Q: The target is a bacterial surface antigen (D15) domain-containing protein from Sphingobacteriaceae.

Target sequence: MKKIIITLMLITSTLSAFSQKKLIKKLFSSDTTRHNSFLPVPLFGYSQEAGFEFGAVGIYSFYIDKADTIIRASQVYGVAYTSTKGVTQISARGDIWSKKNKWHHIYEARFSNTPFNFYGLGNQTLRADEDLITQKRYRFNTEIERQLTKSYYPGLGVEFESLNFKDREAGGIFDTESQAPLFDKDGGRFLLLKLTQLLDTRNSNTYTTKGFYTRLRYGYAPNLFGGNNFTGNLFTADARYFYTPTKKLTIGSQLFYETISSKNEIPFYLLRQLGNDQIMRGYYLGRYRDRNYLALQAELRLRLIDRLGLVAFGGTGSTYGKDANVTQNLKPNYGIGTRIFFDLDKSLALRLDYGWGEKPTGEKRISGLYISLGESF

Starting minibinder: SAFYEMFNGYKNAPEMAYAYYEMGITVIQLMELEKKKQDGTLTEEDEKEMKRLMARFFILMLEFMLAYQ

A: Every structure and outcome here reflects a computer prediction of the interface, not a laboratory measurement.

Q: Round 1 changes the binder's F to K at position 64, in helix 3, where the ring rests against target P42 and F44. With only that difference, does predicted binding stay the same?

A: No, it falls sharply, so the starting design remains the baseline. No reliable bound arrangement emerges, probably because a charged lysine is a poor replacement for a ring covering nonpolar strand residues.

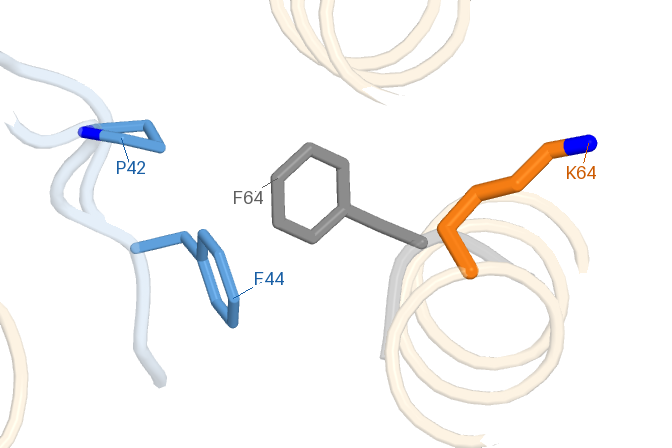
F to K at position 64, with the old side chain gray, the new one orange, and target P42 and F44 blue. The close-ups each come from a single predicted structure, whose polar contacts are dashed; the text counts only contacts that most of the models share.

Q: Round 2 is M to V at position 65, in helix 3, which touches target F44, F342 and L350. Does the target get a stronger predicted partner?

A: Yes, a much stronger one, and V65 enters the baseline. Valine keeps those neighbors, while binder F3, M31 and Y68 gain contacts with target T12, K2 and D343, respectively. A compact hydrophobic side chain may let the binder settle more snugly.

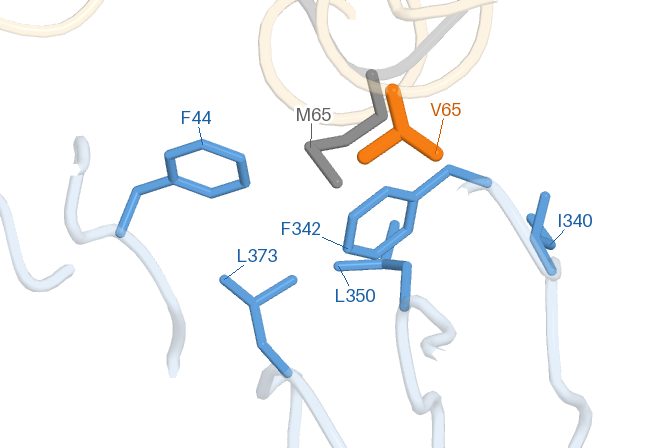
M to V at position 65, with target F44, I340, F342, L350 and L373.

Q: Round 3 combines Y to A at position 20 with V to P at position 65. In helix 2, Y20 touches target P42 and F54 and hydrogen-bonds to the G55 backbone, while V65 meets target F44, F342 and L350. Is it true that modelled binding is unaffected?

A: No, it drops steeply, and the baseline stands. The binder has no dependable placement. Alanine removes a ring and its hydroxyl, and proline probably distorts helix 3, so either could be responsible.

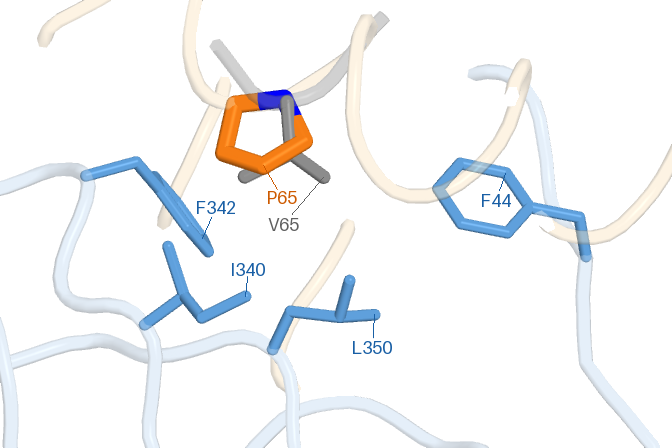
V to P at position 65, with target F44, I340, F342 and L350.

Q: Round 4 pairs F to Y at position 57 with Q to H at position 69. F57, in helix 3, lies against target F44 and F52, while the terminal Q69 has no steady contact. Do these mutations reduce predicted affinity?

A: Yes, they reduce it, and neither is kept. Y57 retains target F52 and hydrogen-bonds to the G45 and E53 backbones, but leaves F44. H69 stays unengaged. Binder M61 gains target L350, while the binder's N-terminal region loses target M9, T12 and S13. The new hydrogen bonds may not repay the lost packing.

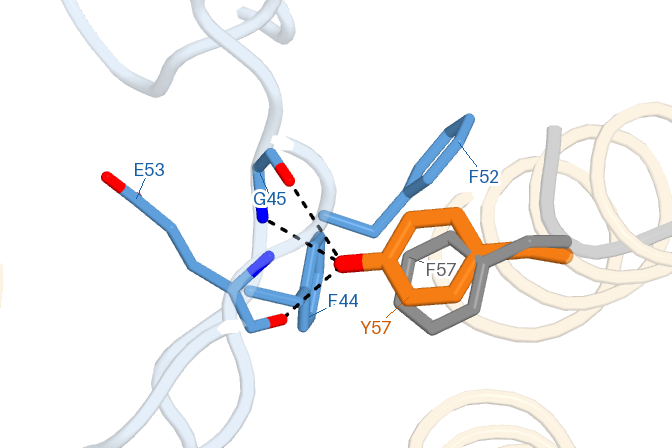
F to Y at position 57, with target F44, G45, F52 and E53.

Q: Round 5 is V to F at position 27, in helix 2, against target I5 and F54. If nothing else differs, does computed binding stay the same?

A: No, it decreases, so V27 stays. The ring keeps both neighbors and adds target F52, E53, T82, S83 and T84. Binder F57 gains target F54, but binder F3 and E34 lose target T12 and K85, respectively. Extra bulk may disturb the wider fit.

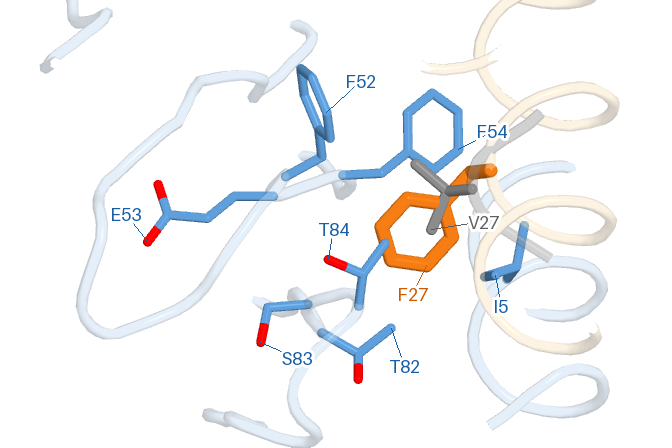
V to F at position 27, with target I5, F52, F54 and T84.

Q: Round 6 is F to Y at position 7, in helix 1, which touches target P42. Is this a stronger predicted partner than the baseline?

A: No, a roughly equivalent one, and F7 remains. The binder shifts, Y7 finds no steady partner, and binder A2 and F3 lose contacts along the target helix. The contacts don't explain why this costs so little.

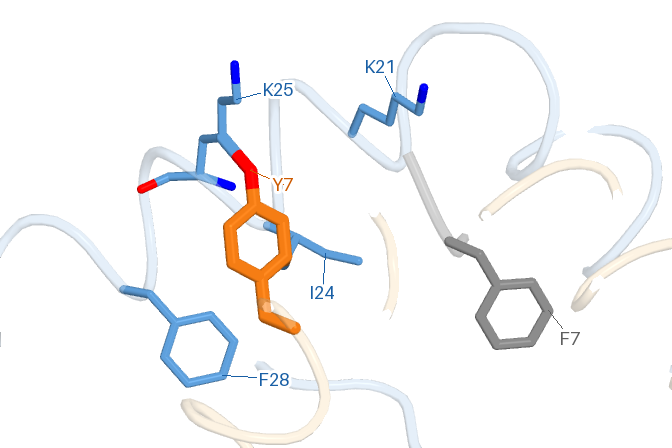
F to Y at position 7, with the old binder overlaid on the new pose beside target K21, I24, K25 and F28.

Q: Round 7 brings M to L at position 31 and Y to I at position 68. M31, in helix 2, touches target M1, K2 and T84, and Y68, in the binder's tail, touches target F342 and D343. Is it true that expected binding is unchanged?

A: No, it drops greatly, and both are set aside. L31 loses target K2 and I68 loses target D343, while binder F3 and E34 part from target M9 and K85, respectively. Shorter reach may matter, but neither mutation can be singled out.

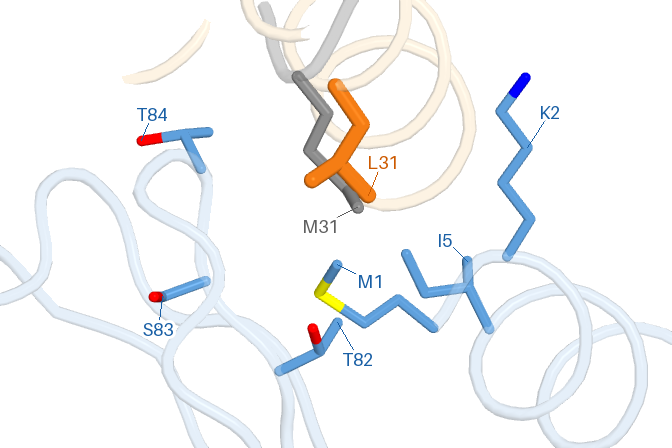
M to L at position 31, with target M1, K2, I5 and T84.

Q: Round 8 is Q to R at position 38, in helix 2, which only grazes target L132. Does it reduce predicted affinity?

A: No, it raises it, and R38 joins the baseline. Arginine now rests against target L132, plausibly because its longer side chain spans the gap.

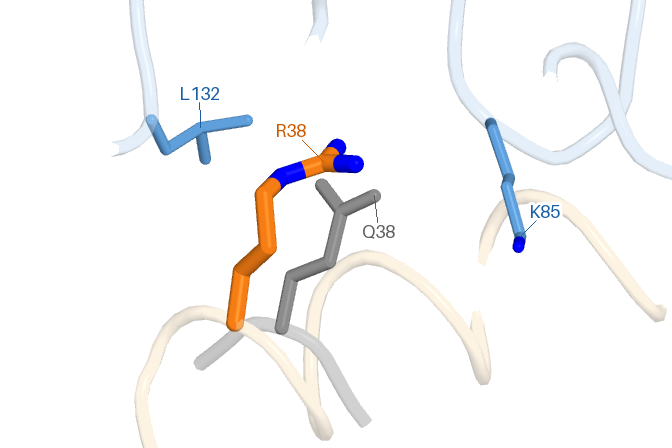
Q to R at position 38, with target K85 and L132.

Q: Round 9 combines G to V at position 24 with M to V at position 61. G24, in helix 2, skims target I5, M9 and F54, and M61, in helix 3, contacts target F44, G45, F52 and I371. With only those differences, does modelled binding hold steady?

A: No, it decreases sharply, so the baseline holds. V24 presses against target M9 and F54, while V61 touches only target F44 and L350. The binder shifts, gaining some contacts, but its Y20 and M23 lose target F54. Crowding at 24 or lost reach at 61 could explain it.

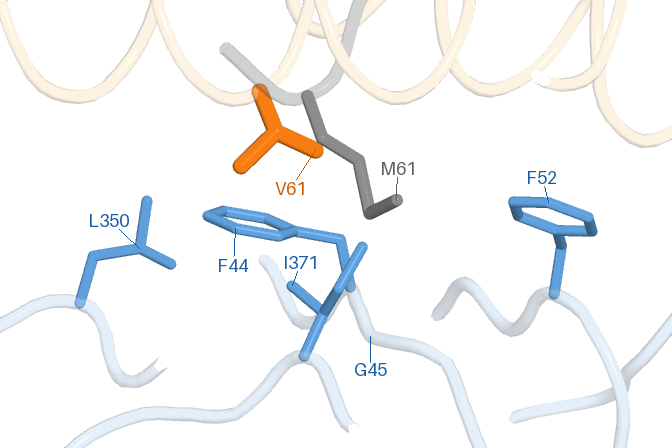
M to V at position 61, with target F44, G45, F52, L350 and I371.

Q: Round 10 is N to K at position 8, in a binder loop that brushes target K21. Does it make a stronger predicted partner?

A: No, a comparable one, and N8 stays. Lysine only grazes target F18 and S19, suggesting that this position contributes little.

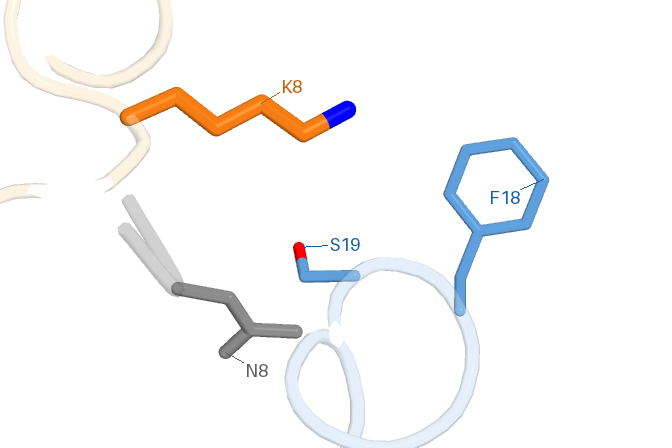
N to K at position 8, with the old binder overlaid on the new pose beside target F18 and S19.

Q: Round 11 pairs Y to E at position 21 with M to Q at position 54. Y21, in helix 2, touches target M9, and M54, in helix 3, touches target F52. Is it true that computed binding is unaffected?

A: No, it rises, and both enter the baseline. E21 scarcely reaches target M9, while Q54 still lies against target F52. These contacts don't explain the gain or show which mutation supplies it.

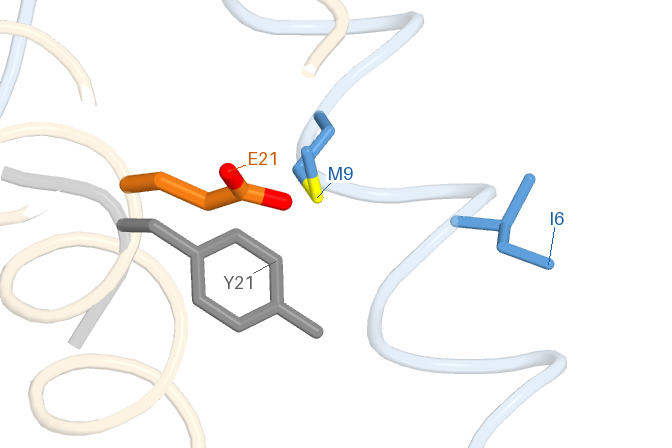
Y to E at position 21, with target I6 and M9.

Q: Round 12 is M to R at position 31, where the baseline's methionine now touches target T84. Does it reduce predicted affinity?

A: No, it leaves it about the same, and M31 remains. Arginine keeps target T84 and hydrogen-bonds to T82 and the S83 backbone. The cost of pulling water away from its charge may offset those bonds.

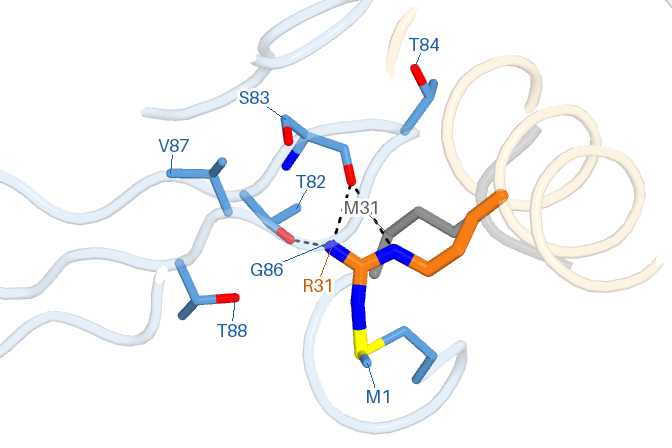
M to R at position 31, with target T82, S83 and T84.

Q: Round 13 is I to L at position 28, in helix 2, against I4, I5 and L8 of the target helix. With that change alone, does modelled binding remain the same?

A: Yes, essentially, and I28 is retained. Leucine makes no lasting target contact, which suggests that this patch adds little.

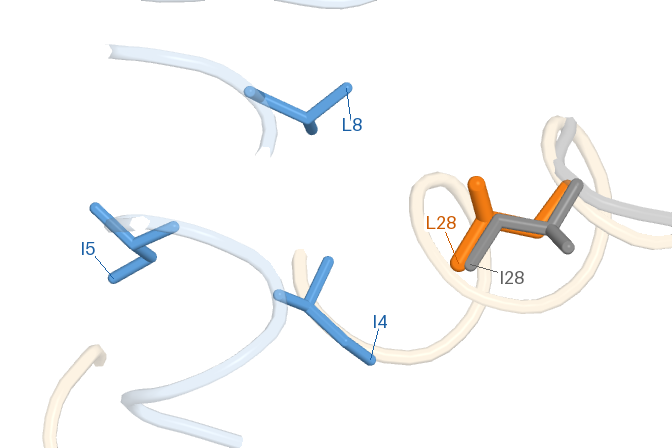
I to L at position 28, with target I4, I5 and L8.

Q: Round 14 brings E to S at position 32 and E to F at position 34, both in helix 2. E32 brushes target I4, and E34 rests on target T84. Does the target get a stronger predicted partner?

A: No, a weaker one, so neither is kept. S32 has no steady contact, while F34 touches target T84 and K85. This polar loop may prefer a nearby negative charge to a ring, though the two mutations' effects cannot be separated.

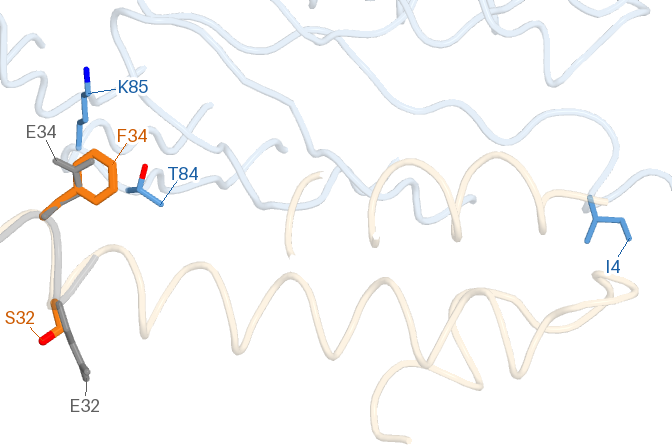
E to F at position 34 and E to S at position 32, with target I4, T84 and K85.

Q: Which design ranks best overall?

A: The baseline from round 11, carrying Y to E at position 21, Q to R at position 38, M to Q at position 54 and M to V at position 65. It is predicted to bind far better than the start, with a confidently modelled interface.

Its sequence: SAFYEMFNGYKNAPEMAYAYEEMGITVIQLMELEKKKRDGTLTEEDEKEMKRLQARFFILMLEFVLAYQ

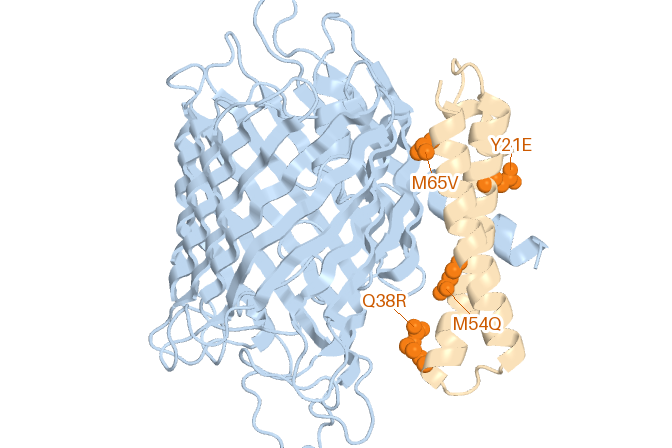
The whole final complex, with the target pale blue, the binder pale orange, and side chains that differ from the start as orange spheres.

Q: What does this target want from a binder?

A: The predictions favor hydrophobic coverage of the target's strands around P42, F44, F52, F54, F342, L350 and I371. The binder supplies it through aromatic Y20, F57, F58, F64 and Y68, flexible M23 and M61, and compact V27 and V65, with Y20 also hydrogen-bonding to the target backbone.

Single mutations give the clearest support for phenylalanine at binder position 64, valine at 27 and 65, and long-reaching arginine at 38. Polar E21 and Q54 are favored as a pair. Tyrosine at 7, lysine at 8, leucine at 28 and arginine at 31 make little difference.

The predictions argue against lysine at 64 and a bulky ring at 27. Less conclusively, because the mutations come paired, they disfavor proline at 65, valine at 24, tyrosine at 57, shorter side chains at 20, 61 and 68, and removing both glutamates at 32 and 34. Overall, they favor side chains sized to their sites over simply adding contacts or hydrogen bonds.